An arginine sits just behind the N-terminal methionine of the target, the YefM antitoxin of a type II toxin-antitoxin system from Corynebacterium camporealensis. An antibody Fv meets this terminus and the neighbouring helices and strands. Every structure here is predicted, and every binding call is computed from those structures rather than measured.

Target: MRTFTLAEASQTDLSDLVSYSEAGEVIALTRNGSTVAEIVPAAEMAQLRRTCKLLHDATLTLGRMATDSGARTELDDVITSLGLNRNELEAELNDELAER

Starting Fv: VH: QVQLPESGPRLVKPSETLSLTCSVSGESVSNSKNAWTWIRQHPGKGLEWIGNIYSNGVTSYSPSLKTRLTISIDTSKNQFYLRLNSATAADTAVYYCARAIRIQRGILARYFIMDVWGQGTTVTVSS VL: DIVMTQSPLSLPVTPGEPASISCRSSQSLLDSYGYNALDWYLQKPGQSPQLLIYLASNRASGVPDRFSGSGSGTYFTLKISRVEAEDVGVYYCMQHLFRPDTFGQGTKVEIK

This is the structural model for those sequences.
């Protein structure tokens, strides 16, 4: 990831910032030391959207199965019983998708 | 094993162009996960980042050198190059090339890490 | 440019003792994904630099586990739990969050 203030970004050709992003950098734009925007390739955003949809659908499916089985196990209880947490699962999924 | 030997003239006259070659073996310079980097070390001093070139040909240059600096890549020879115009005594240094591999974290977080360095080549700028 | 300040600049050690090197950045290196864009390098005498630690705390391949990195934001530490003779050289921190990438001045570790 590379960070540019809004002033630095305005001194840089937009096509170069886009090309850095396409080359695999994540470009963060900052105002007053806080990230206010990022430049991310469209394909990466499409992949992120697909991952979020898969996670949403899987969460609903697991919750329905736990209810239908009569075990009455909530998704968070299942995740905890496996020694995992929701944030770690999301991080592992992101790593697997990025390696593809 | 990836190796990155640097080569070029050891002596450059003031006002002339400093030109160096990094020959990459064990991997293609066109690998989309890599950036190719130049670093220098002035006599008895620390390290200075010069610039890099990504596999798509996009370059990033140190602002202090930008007006004199060209980094390029030749995929057919599996090499990348440093050209520094209008050399002065202040450009006397050991020059290194390095591979910066892309490290992915999750879907979006990415970092380029210089994991392999060349042996270095000494360039003296003197009349 | 981001100034990277190392301390100490010279570190004489006795083999078998621990060593600690600090690195301060003039701005936070913690990004919006929760990673610190801070790497550590060792330049042994007569050699080119080699990567030790990347992203503040991750050991590079082949680096002994006596090396560890820690810290976040503006302050980072490299620790050697038990210094060996082969660990002598100059240690550099480097930031790569802001353009241009910048190095610390180096810390020379040597056997006394």
């Amino acid at each position: 990831m590379r960070t540019f203030t809004l002033a630095e970004a305005s001194q840089t050709d937009l096509s170069d910032l886009v090309s850095y992003s396409e080359a695999g950098e994540v470009i963060a734009l900052t105002r007053n030391g806080s990230t206010v925007a990022e430049i991310v390739p469209a394909a990466e955003m499409a992949q992120l959207r697909r991952t979020c949809k898969l996670l949403h659908d899987a969460t609903l499916t697991l919750g329905r199965m736990a209810t239908d089985s009569g075990a009455r196990t909530e998704l968070d209880d299942v995740i905890t019983s496996l020694g995992l947490n929701r944030n770690e699962l999301e991080a592992e999924l992101n790593d697997e998708l990025a390696e593809r | 094993q990836v190796q990155l030997p640097e080569s070029g003239p050891r002596l450059v006259k003031p006002s002339e162009t400093l030109s160096l070659t990094c020959s990459v073996s064990g991997e293609s310079v066109s690998n989309s996960k890599n950036a190719w980097t130049w670093i220098r070390q002035h006599p008895g001093k620390g390290l200075e980042w010069i610039g890099n070139i990504y596999s798509n040909g996009v370059t990033s240059y140190s602002p202090s050198l930008k007006t004199r600096l060209t980094i390029s890549i030749d995929t057919s020879k599996n090499q990348f190059y440093l050209r520094l115009n209008s050399a002065t005594a202040a450009d006397t240094a050991v020059y290194y090339c390095a591979r910066a591999i892309r490290i992915q974290r999750g879907i979006l977080a990415r970092y380029f890490i210089m994991d392999v360095w060349g042996q270095g080549t000494t360039v003296t700028v003197s009349s | 440019d981001i100034v990277m300040t190392q301390s100490p600049l010279s570190l004489p050690v006795t083999p078998g003792e621990p060593a600690s090197i600090s690195c301060r950045s003039s701005q936070s290196l913690l990004d919006s994904y929760g990673y610190n864009a801070l790497d550590w390098y060792l330049q042994k005498p007569g050699q080119s630099p080699q990567l030790l630690i990347y992203l503040a705390s991750n050991r590079a391949s082949g680096v002994p586990d006596r090396f560890s990195g820690s810290g976040s934001g503006t302050y980072f530490t490299l620790k050697i739990s038990r210094v060996e003779a082969e660990d002598v050289g100059v240690y550099y921190c480097m930031q790569h969050l802001f353009r241009p990438d910048t190095f610390g001045q180096g810390t020379k570790v040597e056997i006394k």

Numbering runs sequentially along each chain. Binder residues are marked heavy or light, and the parent is the best design so far.

## Variant 1

The edits are heavy p.Val58Asp + light p.His96Asn + light p.Leu97Glu. Heavy Val58 rests on target Ser19 and Tyr20, light His96 hydrogen-bonds through its backbone to target Arg2, and light Leu97 lies against target Met1 and Thr3. Predicted binding comes out weaker than the parent's. No reliable pose emerges; trading hydrophobic side chains for acids may be costly.

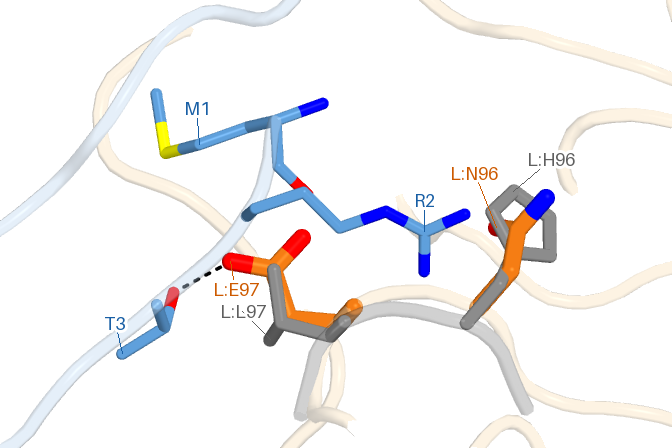
Light p.Leu97Glu + p.His96Asn near target Met1, Arg2 and Thr3, with old side chains gray, new ones orange and target residues blue. The close-ups each come from a single predicted structure, whose polar contacts are dashed; a bond that most other predictions lack is treated as absent in the text.

## Variant 2

Heavy p.Gln104Pro alters a CDR-H3 residue with no lasting target contact. The computed call is no change. Proline also stays clear, and nearby contacts shift only modestly, so the loop seems to tolerate its stiffness.

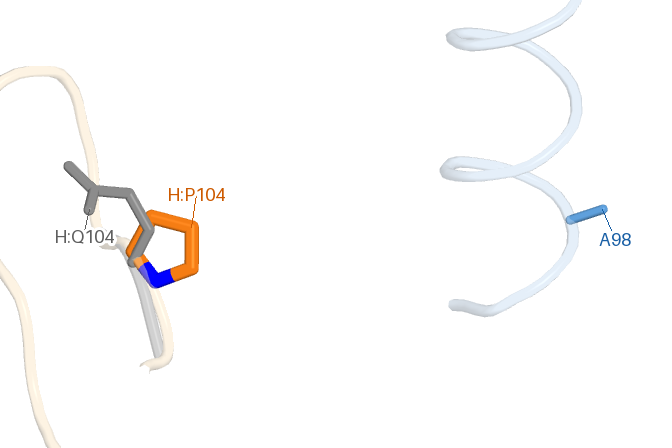
Heavy p.Gln104Pro, with target Ala98.

## Variant 3

Today's edits are heavy p.Val58Gln + heavy p.Ile107His + light p.Leu97Thr. Heavy Ile107 leans on target Leu48 and Thr51, while the other two cover target Ser19, Tyr20, Met1 and Thr3. Predicted call: reduced binding. The pose is uncertain. All three side chains become more polar, which may weaken packing, but their effects cannot be separated.

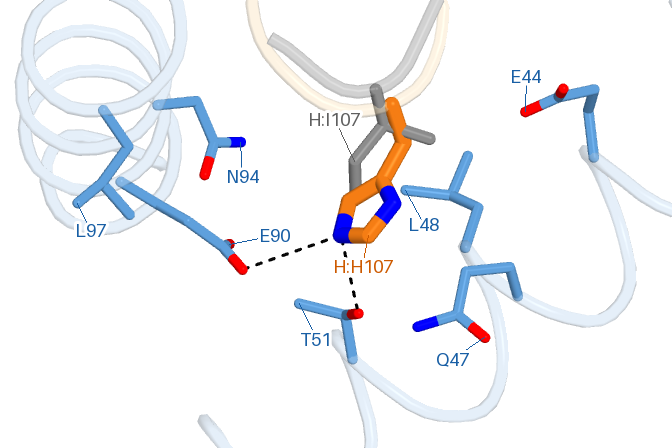
Heavy p.Ile107His, with target residues including Glu44, Leu48 and Thr51.

## Variant 4

Here the edits are heavy p.Tyr54Phe + heavy p.Gly106Val + light p.Tyr33Phe. Heavy Tyr54 hydrogen-bonds to target Glu25, light Tyr33 does the same to target Glu38, and heavy Gly106 has no steady partner. The binder is expected to bind much less tightly. No trustworthy pose remains. Phenylalanine lacks the hydroxyl that serves these carboxylates, a plausible cause, though valine could also strain the loop.

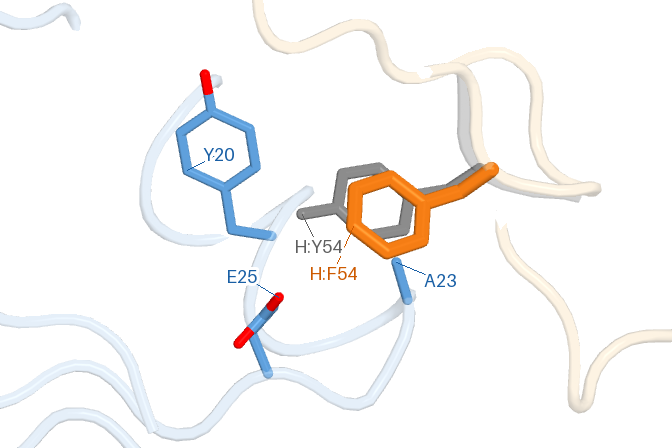
Heavy p.Tyr54Phe, with target Tyr20, Ala23 and Glu25.

## Variant 5

Light p.Arg99Pro replaces an arginine lying against the like charge of target Arg2. Modelled engagement likely remains steady. Proline keeps that contact, and light Phe98 reaches target Phe4 and Glu8. Any relief from repulsion may be offset elsewhere, as heavy Thr59 loses its backbone hydrogen bond to target Tyr20.

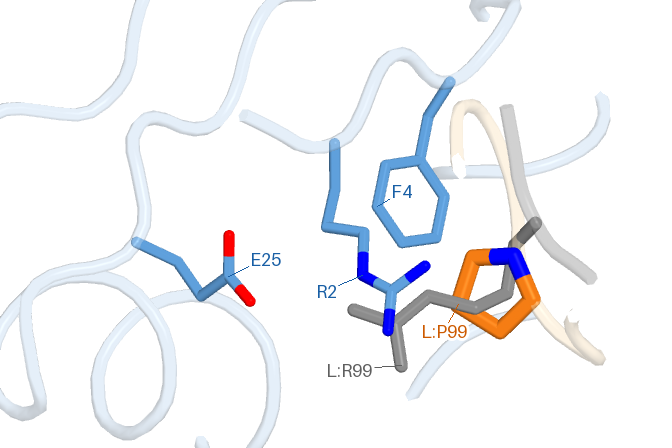
Light p.Arg99Pro, with target Arg2, Phe4 and Glu25.

## Variant 6

Light p.Leu97Glu is tested alone. The leucine touches target Met1 and pairs backbone to backbone with target Thr3. Predicted summary: a neutral change. Glutamate keeps the pairing and exchanges the Met1 contact for a hydrogen bond to Thr3. This edit alone therefore does not account for variant 1.

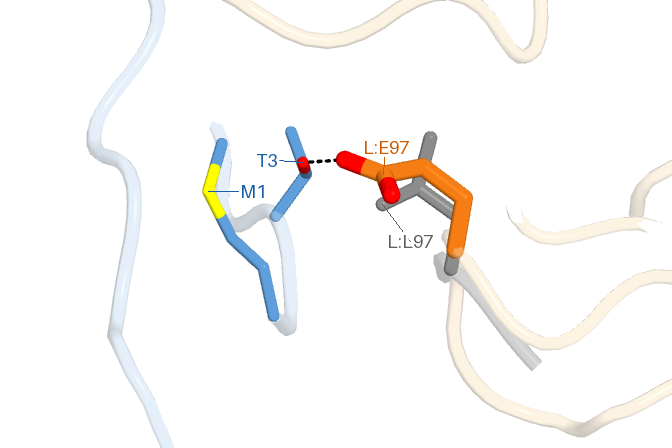
Light p.Leu97Glu, with target Met1 and Thr3.

## Variant 7

Light p.Pro100Phe changes a CDR-L3 residue with no steady hold on the target. Computed binding comes out far stronger than the parent's, and this becomes the new parent. Phenylalanine only grazes target Arg2, but the backbones of light Leu97 and Phe98 gain hydrogen bonds to target Thr3 and Arg2, respectively. Removing proline may free the loop to align with this strand.

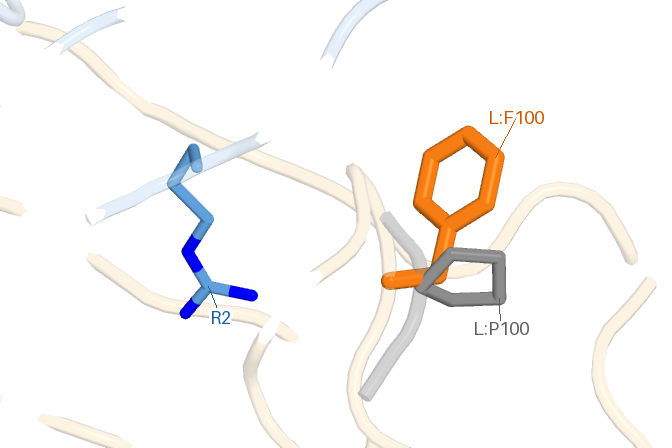
Light p.Pro100Phe, with target Arg2.

## Variant 8

The edits are light p.Asp31Tyr + p.His96Thr + p.Leu97Val. Light Asp31 and Leu97 flank target Met1, which light His96 only brushes. The predicted call is a large loss. The new tyrosine still touches Met1, but light Val97 and Tyr33 do not, and heavy Arg110 loses its backbone bond to it. The edits together may disturb the seating of the N-terminus.

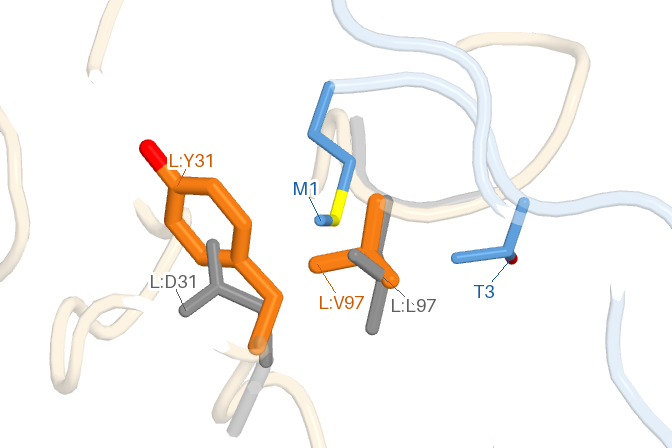
Light p.Leu97Val + p.Asp31Tyr, with target Met1 and Thr3.

## Variant 9

Today's edit is heavy p.Phe112Val, at a ring lying over target Gly24 and Glu25. Predicted call: sharply reduced binding. The model settles on no dependable pose. Glycine leaves the target backbone exposed to a flat ring, and valine is probably too short to cover it.

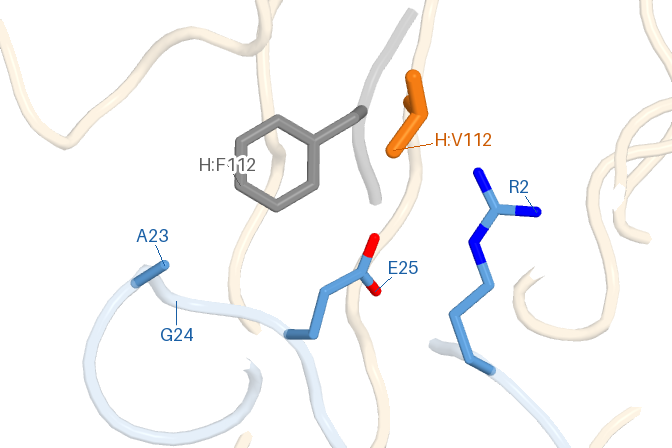
Heavy p.Phe112Val laid onto the parent's pose, with target Arg2, Ala23, Gly24 and Glu25.

## Variant 10

Heavy p.Val58Trp enlarges a residue resting on target Asp16, Ser19 and Tyr20. The binder is expected to bind less tightly. Tryptophan keeps these contacts and adds target Ala23, while heavy Thr59 loses its bond to target Tyr20. That bond also vanishes in neutral variants, so the contacts leave the result unexplained; crowding against the helix is possible.

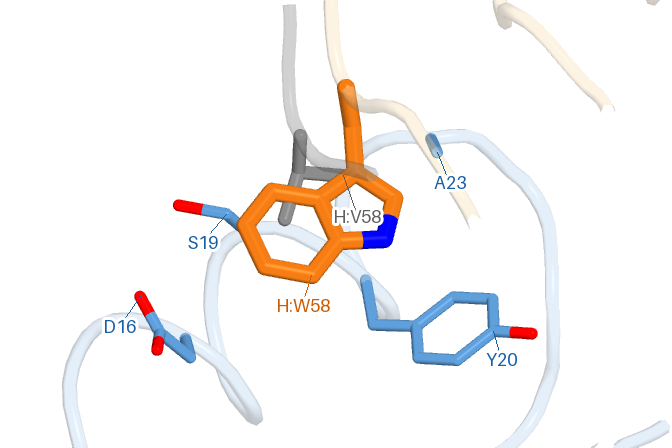
Heavy p.Val58Trp, with target Asp16, Ser19, Tyr20 and Ala23.

## Variant 11

The edits are heavy p.Asn52Arg + p.Ser60Ala + p.Gln104Glu. Heavy Asn52 skims target Arg2, heavy Ser60 skims target Tyr20, and heavy Gln104 is free. Predicted engagement likely holds steady. The new arginine sits against Arg2, and light His96 gains a backbone hydrogen bond to that residue, perhaps balancing the repulsion.

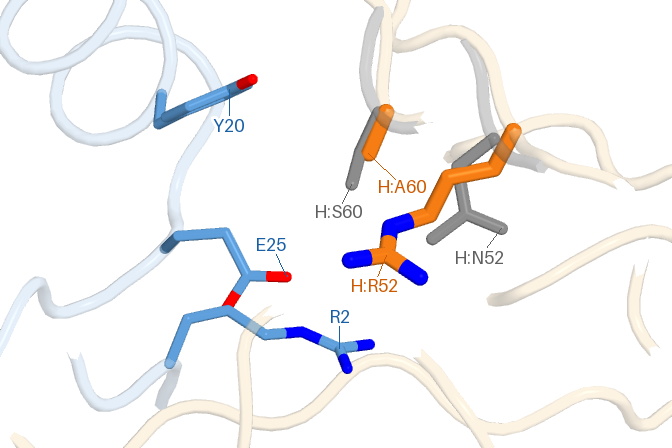
Heavy p.Asn52Arg + p.Ser60Ala, with target Arg2, Tyr20 and Glu25.

## Variant 12

Next come heavy p.Asn52Arg + light p.Ser32Asn + light p.Leu97His. Heavy Asn52 skims target Arg2, light Ser32 hydrogen-bonds to target Glu38, and light Leu97 touches target Met1 and bonds to Thr3. Predicted summary: an improvement, so all three carry forward. Light His97 adds packing and a hydrogen bond at Thr3, light Asn32 shifts to target Thr35, and heavy Arg52 again neighbours Arg2. A closer fit along the N-terminal strand may help, but no edit is isolated.

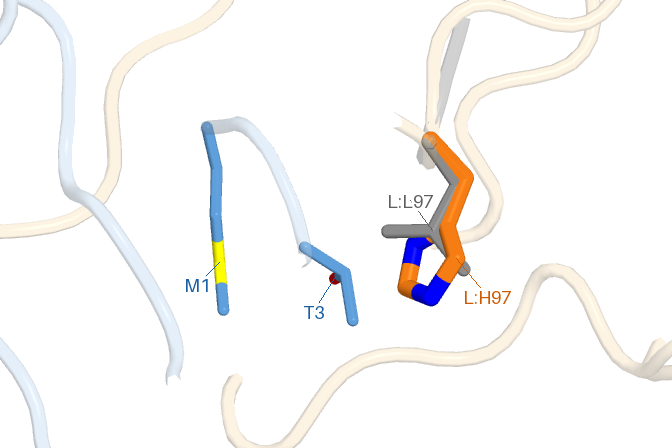
Light p.Leu97His, with target Met1 and Thr3.

## Variant 13

Heavy p.Leu108Arg replaces a leucine that now only brushes target Val26, Glu44 and Leu48. Modelled binding comes out stronger than the parent's, and the edit is kept. Arginine lies across target Val26 and Val40, forms salt bridges with Glu38 and Glu44, and hydrogen-bonds to the Ile39 backbone. Its long stem and positive tip appear to suit a hydrophobic patch edged with acids.

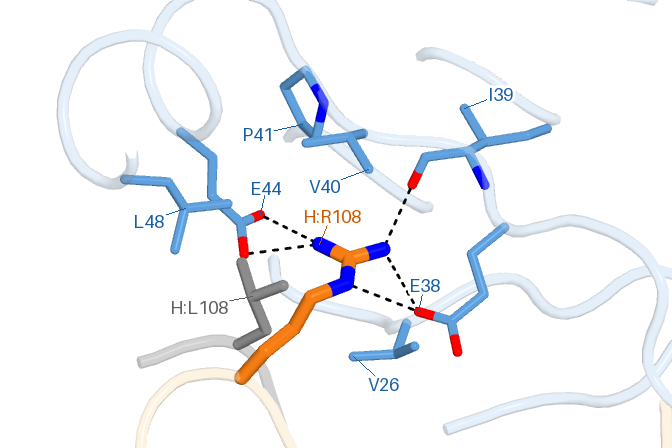
Heavy p.Leu108Arg, with target Val26, Glu38, Ile39, Val40, Pro41, Glu44 and Leu48.

## Variant 14

The edits are heavy p.Val58Ala + p.Arg105Lys + p.Gly106Ser. Only the valine has steady contacts, with target Asp16, Ser19 and Tyr20. The computed call is no change, and the parent stays. Alanine still reaches Ser19 and Tyr20 and the other two remain unengaged, suggesting that a small side chain suffices on this helix.

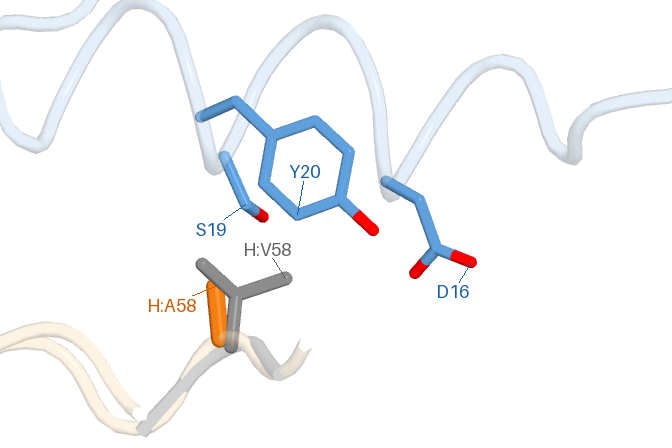
Heavy p.Val58Ala, with target Asp16, Ser19 and Tyr20.

## Variant 15

Today's edits are light p.His97Tyr + p.Phe100Asp + p.Asp101Ser. Light His97 bonds to target Thr3, light Phe100 grazes target Arg2, and light Asp101 forms a salt bridge with Arg2. Predicted call: reduced binding. Tyrosine keeps only the backbone bonds to Thr3 while packing on it and target Met1. Serine offers Arg2 just a hydrogen bond, and light Asp100 hardly reaches it. The lost charge pair may contribute, though the edits are confounded.

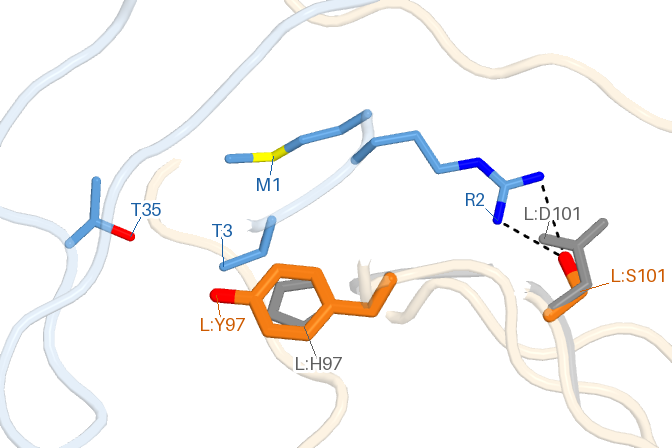
Light p.His97Tyr + p.Asp101Ser, with the parent laid onto the new pose and target Met1, Arg2, Thr3 and Thr35 drawn.

## What the target wants

The best design is variant 13, carrying heavy p.Asn52Arg + p.Leu108Arg and light p.Ser32Asn + p.Leu97His + p.Pro100Phe. It has a confidently modelled interface and is predicted to bind far better than the start.

Final Fv: VH: QVQLPESGPRLVKPSETLSLTCSVSGESVSNSKNAWTWIRQHPGKGLEWIGRIYSNGVTSYSPSLKTRLTISIDTSKNQFYLRLNSATAADTAVYYCARAIRIQRGIRARYFIMDVWGQGTTVTVSS VL: DIVMTQSPLSLPVTPGEPASISCRSSQSLLDNYGYNALDWYLQKPGQSPQLLIYLASNRASGVPDRFSGSGSGTYFTLKISRVEAEDVGVYYCMQHHFRFDTFGQGTKVEIK

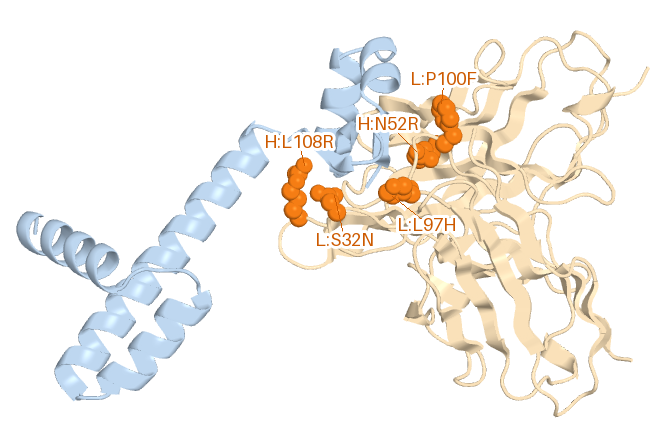
The final complex, with the target pale blue, the binder pale orange and side chains differing from the start as orange spheres.

The predictions favor a CDR-L3 that hydrogen-bonds through its backbone to target Arg2 and Thr3, with phenylalanine rather than proline at light 100. The best model also has histidine at light 97, an acid at light 101 facing Arg2, and target Met1 enclosed by light Asp31 and Tyr33 and heavy Arg110 and Tyr111.

Further along the site, they favor arginine at heavy 108, joining heavy Arg110 at the acidic patch around target Glu44, and an aromatic ring at heavy 112 over target Gly24. The tyrosines at heavy 54 and light 33 are best kept for target Glu25 and Glu38, although they are only tested together.

Heavy 104 to 106 offer no steady contacts. The predictions argue against shrinking heavy Phe112, loosening the hold on target Met1, or placing bulk at heavy 58, where valine or alanine fits the helix.